# A nanobody against UPF0246 protein GQR93_07610

An arginine sits near the start of a helix, with more positive charge nearby and a loop of mixed greasy and acidic residues leading up to it. This is our site on UPF0246 protein GQR93_07610, from Bacillota, and our binder is a nanobody. Every structure and binding outcome here is a computed prediction, not an assay result.

The target sequence, possibly a single domain: MKLIISPAKKMVTNLNDFEVKDLPIYLRASQKLLKAMQELTYADAQALWHTSDKLTKTNYDQLQKMELTSRLTPAVLSFTGIQYQYMAPDILTAPALNYIQENLRILSGLYGILKPFDGVVPYRLEMQAHIPLVGMKNLYSFWGDRLYQSLNINKEPIINLASREYSKAIIPFLKPNDIFIDVVFGHLVNGQLKTRATLAKMARGEMVRFIAENQLTMVEDIKRFDSPNYVFDLKRSTAKKLVFIEKTNRSNK

The starting nanobody: DVQLVESGGGSVQAGGSLRLSCAASGKTDFLGAMGWFRQAPGKEREGVAAGATVSGRTYYADSVKGRFTVSLDNAENTVYLQMNSLKPEDTALYYCAASEREGPFKIEPSEFDYWGQGTQVTVSS

A model of the two together, with the target as the first chain:
Amino acid sequence: MKLIISPAKKMVTNLNDFEVKDLPIYLRASQKLLKAMQELTYADAQALWHTSDKLTKTNYDQLQKMELTSRLTPAVLSFTGIQYQYMAPDILTAPALNYIQENLRILSGLYGILKPFDGVVPYRLEMQAHIPLVGMKNLYSFWGDRLYQSLNINKEPIINLASREYSKAIIPFLKPNDIFIDVVFGHLVNGQLKTRATLAKMARGEMVRFIAENQLTMVEDIKRFDSPNYVFDLKRSTAKKLVFIEKTNRSNK
Amino acid sequence: DVQLVESGGGSVQAGGSLRLSCAASGKTDFLGAMGWFRQAPGKEREGVAAGATVSGRTYYADSVKGRFTVSLDNAENTVYLQMNSLKPEDTALYYCAASEREGPFKIEPSEFDYWGQGTQVTVSS
């Protein structure tokens, strides 16, 4: 069973706490993207990032100095957004760390697809980037079906815990017999299911930790997700979609 | 849509040296590793050496460590195999191979996407 998740915009370098176990699978492609980004004018880089002049200057200066083979941090410990805070990879047990190395894949605009302990450097490139790079219209065209192929999903389920921005790199290449399961975290407003991005990111992080610490191998067992904030909703779920609804103090009435 | 062309094979006496080269052409932008396999008559194809195009990491079969050196010229998309101290057991058809993946940890045929036609190396005793 494979899990896919989104990266985060915020990243850190940490050279001391955990060993890098490998390099990103498509590092040659990442190098090509990096060189194309380094050739951007300041104005084009600012448009790429949609950032203030102050942040753009910092990012642009850092971009010119980037290299992909030194000062590496394990990907799962380099991303620091709210999803990763709630996953808490730094406190996972050894069995859970081994589980995520084998079963968790992080999608990335720059690297394509990452194992948790692939060595990365901080970068800023969203998969939805609208500036043509390397002669391609967008990053979805650049990556093509490579991210789908690297998941090797012919005979095992893929659990989608990624945002739409990132899952769009996989979904168009799915074949009819592929098992691809969406996981949705939401709340009810007048009986209608609504989602909030920040709360969904928190829950996705917690779900990864739950699956890894419990060594889950069956999609059915995901329904037992034990969170103080969410409960599995059978009514709104299907064979290809697992829905979790926020608990309320008044739900028992 | 990647083509691999080997050269440099031939016959040599035991203790001699040969240098193989393999040029990649076509859609080479995604090649993460290039390397060499060999197949002697009646034996299975075995990995010899490979190099990663970005990291520069190299991998060798135990039987060739210290005698063979793999190197890459990324500007020309070319991989070389310098074979020194050749033995009769090195006699085989040598294949160039390439992968879209950054340097495999094992040199196994299933890890490589593109293959050359092969070049014969014959080492006489």

Numbering is sequential along each chain, not by an antibody scheme. That arginine is target R28. Residues belong to the binder unless marked as the target's, and each variant is compared with the working design, the best so far.

## 1. L31I and P104N

In CDR1, L31 hydrogen-bonds through its backbone to target R28. In CDR3, P104 has no lasting contact.

The variant is predicted to bind better and becomes the working design. I31 keeps the backbone bond. N104 hydrogen-bonds to target D22, L23 and D118 and lies against target K115, while G103 gains a backbone bond to target P24 and E102 loses some packing. Asparagine offers hydrogen-bond donors that proline lacks, which probably helps, though neither substitution is tested alone.

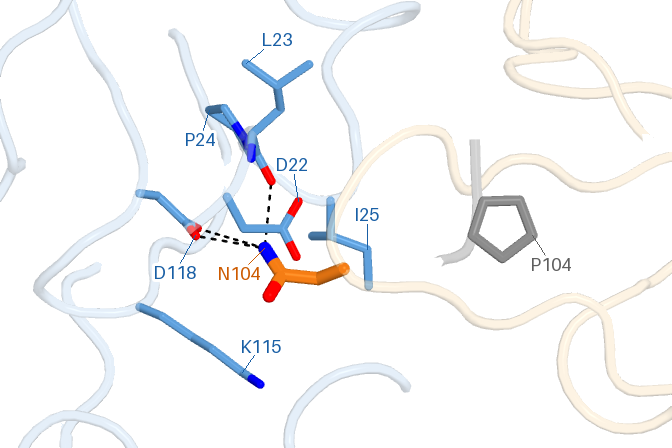
P104N near target D22, L23, K115 and D118, with the old binder laid onto the new pose, the old side chain gray, the new one orange and target residues blue. In every panel, a dashed line is a polar contact in that particular model; some don't hold up in repeat predictions, and the text doesn't count them.

## 2. T53R and G103K

T53, in CDR2, hydrogen-bonds to target R28, and G103 pairs backbones with target P24.

The predicted effect is negative. K103 gains a salt bridge to target D22 but loses the backbone bond and approaches target K115, while R53 sits near target R28. Repulsion between positive charges may outweigh the new bridge.

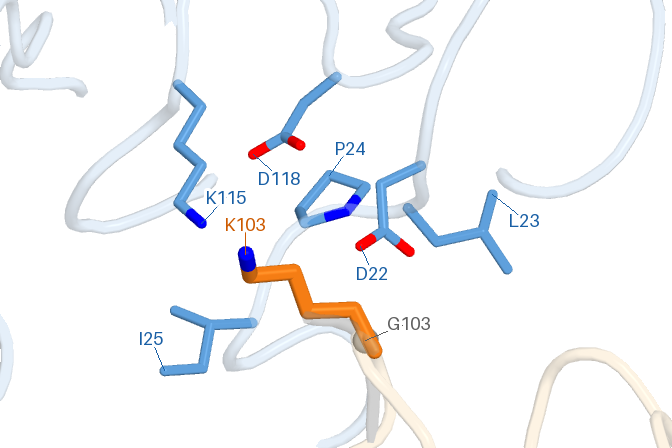
G103K beside target D22, P24 and K115.

## 3. F30I and G32K

F30 rests against target A29, F142 and R146, and G32 only grazes target R28.

This pair comes out far behind in the prediction. No reliable pose emerges, so we have no contacts to explain it. A lysine near target R28 could plausibly bring both crowding and repulsion.

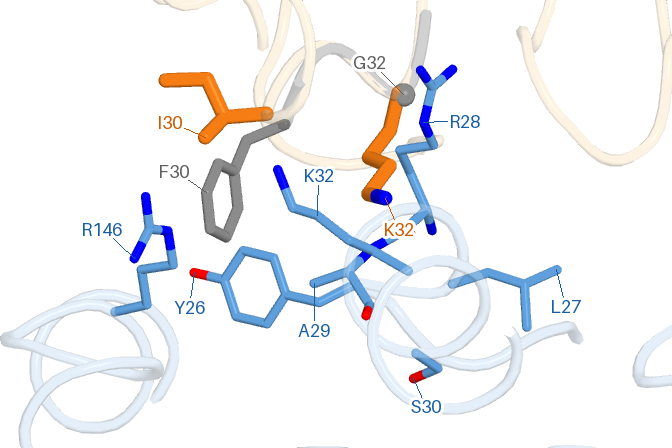
F30I and G32K near target R28, A29 and K32, with the variant laid onto the earlier pose.

## 4. F30Y and R57H

F30 has those same neighbors. In CDR2, R57 forms a salt bridge with target D22 and lies against target L23.

Here we get a poorer predicted binder. Y30 keeps the packing and adds a hydrogen bond to the backbone of target F142, but H57 makes no sustained contact. Histidine is shorter and mostly neutral, so the lost bridge is a likely cost.

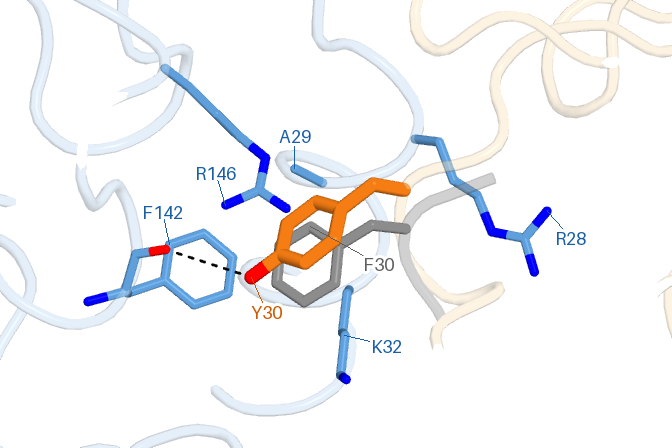
F30Y among target A29, F142 and R146.

## 5. F30S and N104D

F30 supplies bulk against target A29 and F142, while N104 bonds to target D22, L23 and D118.

The substitutions are predicted to diminish binding sharply, and the model finds no dependable pose. Serine offers little greasy surface, and aspartate would put negative charge beside the target's aspartates. Either could be responsible.

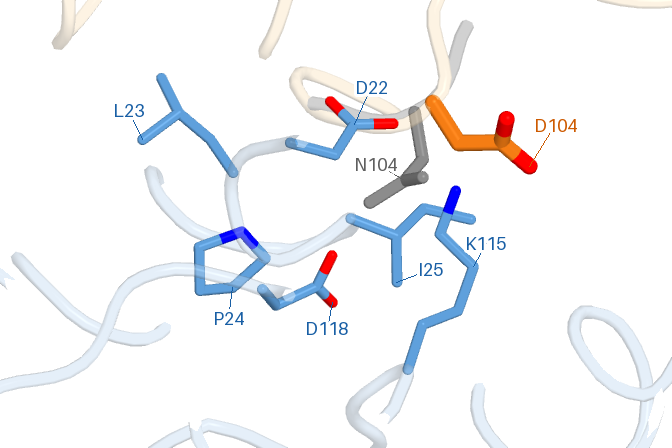
N104D beside target D22, K115 and D118.

## 6. V54W, E102I and N104L

V54, in CDR2, nestles against target L27, R28 and Q31. E102 touches target L27 and pairs backbones with target I25, and N104 holds its hydrogen-bond network.

The variant is predicted to bind far worse, and its placement is too uncertain to read. Tryptophan may be too large, and leucine's side chain cannot hydrogen-bond, but we cannot apportion the loss.

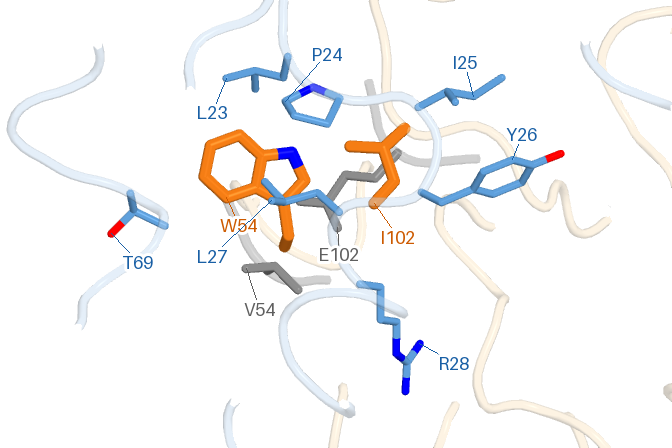
E102I and V54W near target I25, L27 and R28.

## 7. F30L and I31W

F30 still leans on target A29, F142 and R146, and the backbone of I31 bonds to target R28.

This pair comes out ahead in the prediction, and we carry both forward. L30 touches target A29, K32 and F142, so an aromatic ring appears unnecessary. W31 only brushes target R28, and D29 stops packing against target K32, but N104 gains a backbone pairing with target L23. These mixed changes do not clearly explain the gain.

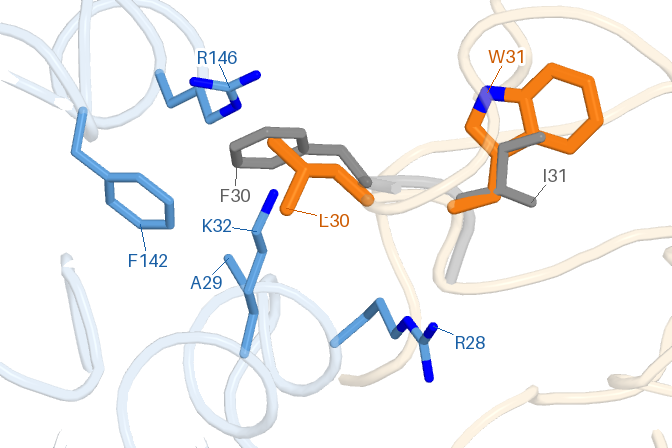
F30L and I31W near target R28, A29, K32 and F142.

## 8. W31L, A33S and R101K

W31 hardly reaches target R28, its CDR1 neighbor A33 has no persistent contact, and R101 in CDR3 lies against target I25.

Together the substitutions are predicted to boost binding, and all three enter the working design. L31 restores the backbone bond to target R28, S33 stays off the target, and K101 still touches target I25. The recovered bond is a plausible reason, perhaps because a smaller side chain lets the backbone settle.

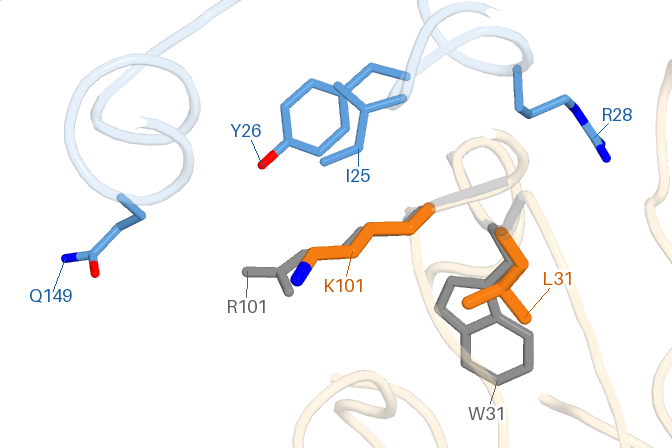
R101K and W31L near target I25, Y26 and R28.

## 9. G32Q and R57Y

G32 skims target R28, while R57 bridges to target D22 and touches target L23.

The predicted effect is strongly negative. The nanobody adopts a different pose, with Q32 against target L23 and bonded to the backbone of target P24, and Y57 disengaged. Added bulk at 32, the missing charge at 57, or both may unseat it.

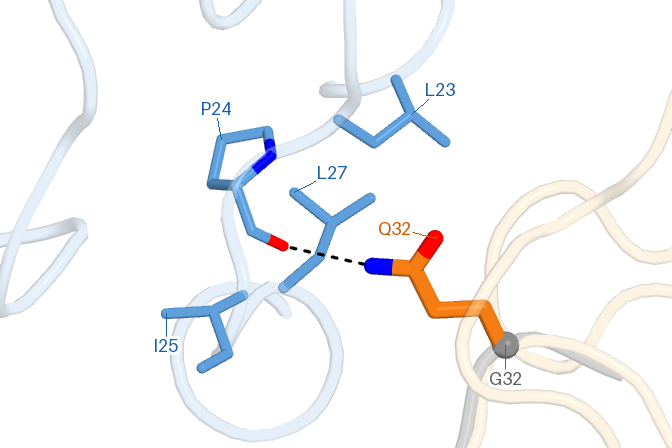
G32Q near target L23 and P24, with the old binder laid onto the new pose.

## 10. R57A and K101Y

R57 meets target D22 and L23, and K101 rests on target I25.

The result is a much poorer predicted binder. Y101 extends its packing to target Y26, but A57 reaches nothing consistently. Losing the arginine's salt bridge is again a suspect, though tyrosine may contribute.

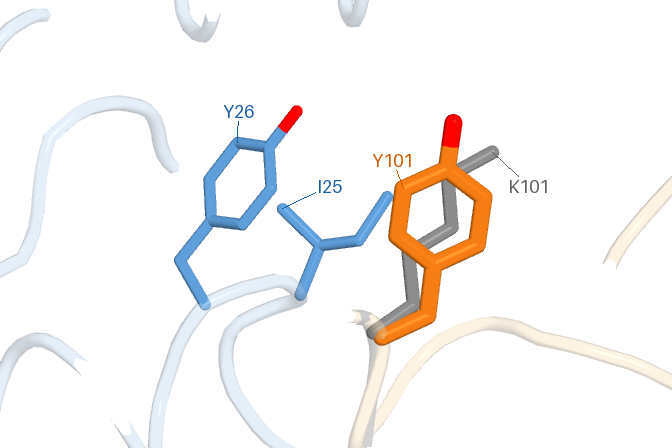
K101Y beside target I25 and Y26.

## 11. D29N and E102T

D29, in CDR1, makes a salt bridge with target K32 and a backbone bond to target R28. E102 engages target I25 and L27.

This variant falls far behind in the prediction. N29 keeps the backbone bond but loses the bridge. T102 adds contacts with target I25 yet leaves target L27, and G103 loses its bond to target P24, while V54 and R57 shed some packing. Removing acids from a positively charged site probably hurts.

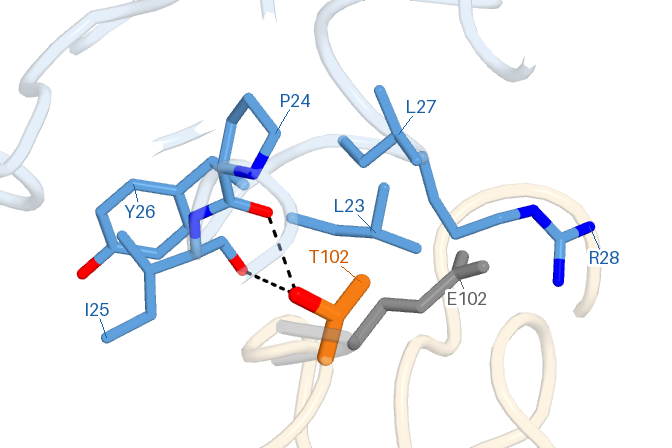
E102T near target P24, I25 and L27.

## 12. G32Q, V54A and G103L

G32 lies at the edge of target R28, V54 touches target L27, R28 and Q31, and G103 bonds to target P24.

We see a far worse predicted binder. The pose shifts as Q32 bonds to the backbone of target L27 and R28. A54 retains only target L27, L103 has no stable contact, and E102 and N104 lose part of their hold. The glycines may be what permits a close fit.

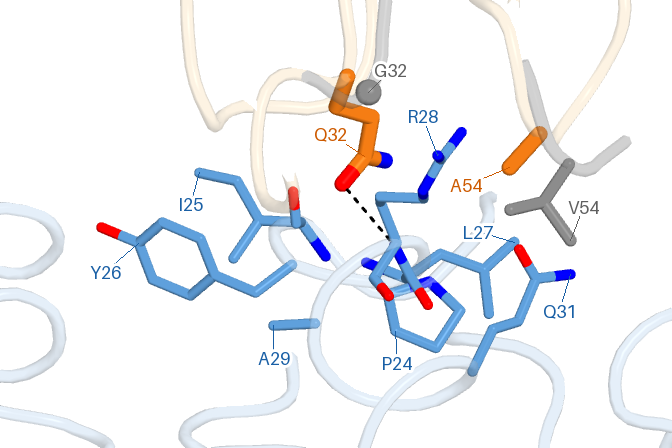
V54A and G32Q near target L27, R28 and Q31.

## 13. L30F, G32K and R57M

L30 sits against target A29, K32 and F142, G32 is just within reach of target R28, and R57 pairs with target D22.

The substitutions are predicted to diminish binding greatly, leaving no trustworthy pose. Phenylalanine at 30 was accommodated earlier, so suspicion falls mainly on the lysine and the loss of R57.

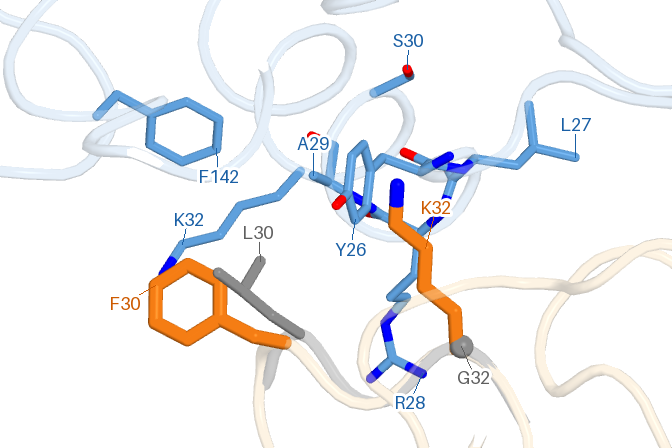
L30F and G32K near target R28, K32 and F142, with the variant laid onto the earlier pose.

## 14. T53I and S55W

T53 hydrogen-bonds to target R28, and S55, also in CDR2, lightly brushes target L23 and T69.

The predicted effect is large and negative. I53 trades the hydrogen bond for packing, and W55 spreads over target L23, T69 and L72. Meanwhile R57 loses target D22 and L23, and N104 loses a bond to target L23. The bulky ring may displace these polar contacts.

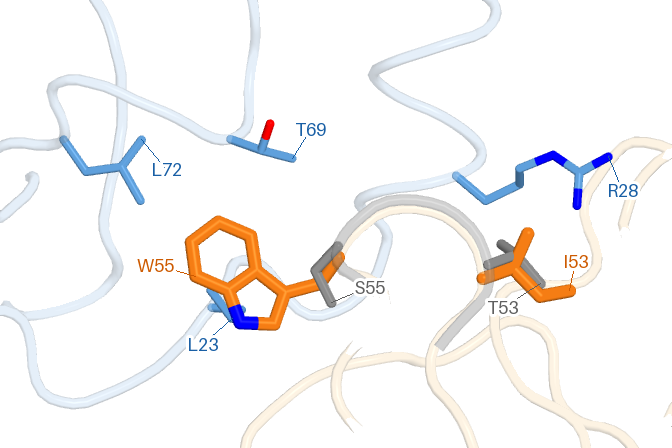
S55W and T53I near target L23, R28, T69 and L72.

## What this target wants

The best design is variant 8, predicted to bind far better than the start through the net substitutions F30L, A33S, R101K and P104N.

Its sequence: DVQLVESGGGSVQAGGSLRLSCAASGKTDLLGSMGWFRQAPGKEREGVAAGATVSGRTYYADSVKGRFTVSLDNAENTVYLQMNSLKPEDTALYYCAASEKEGNFKIEPSEFDYWGQGTQVTVSS

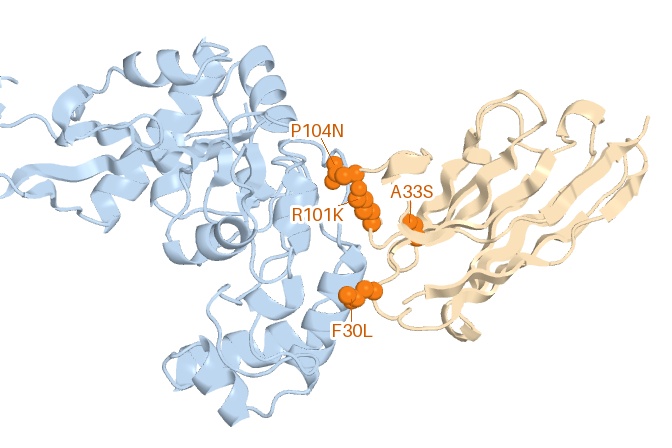
The final complex, with the target pale blue, the binder pale orange and side chains that differ from the start as orange spheres.

Substitutions always came in groups, so preferences at single positions are inferences. The predictions favor complementary charges: D29 against target K32, E100 against target R146, and R57 against target D22. Around target R28, they favor the backbone bonds of D29 and L31 and a small hydrogen-bonding side chain at 53, with modest greasy residues, L30 and V54, against the helix.

Along the target's loop, they favor K101 lying on target I25, backbone pairing through E102 and G103, and a neutral, polar N104 reaching target D118.

They disfavor variants that enlarge G32 or G103, put tryptophan at 54 or 55, remove R57, or place like charges together. On this surface, extra packing does not appear to repay a lost salt bridge or a disturbed backbone fit.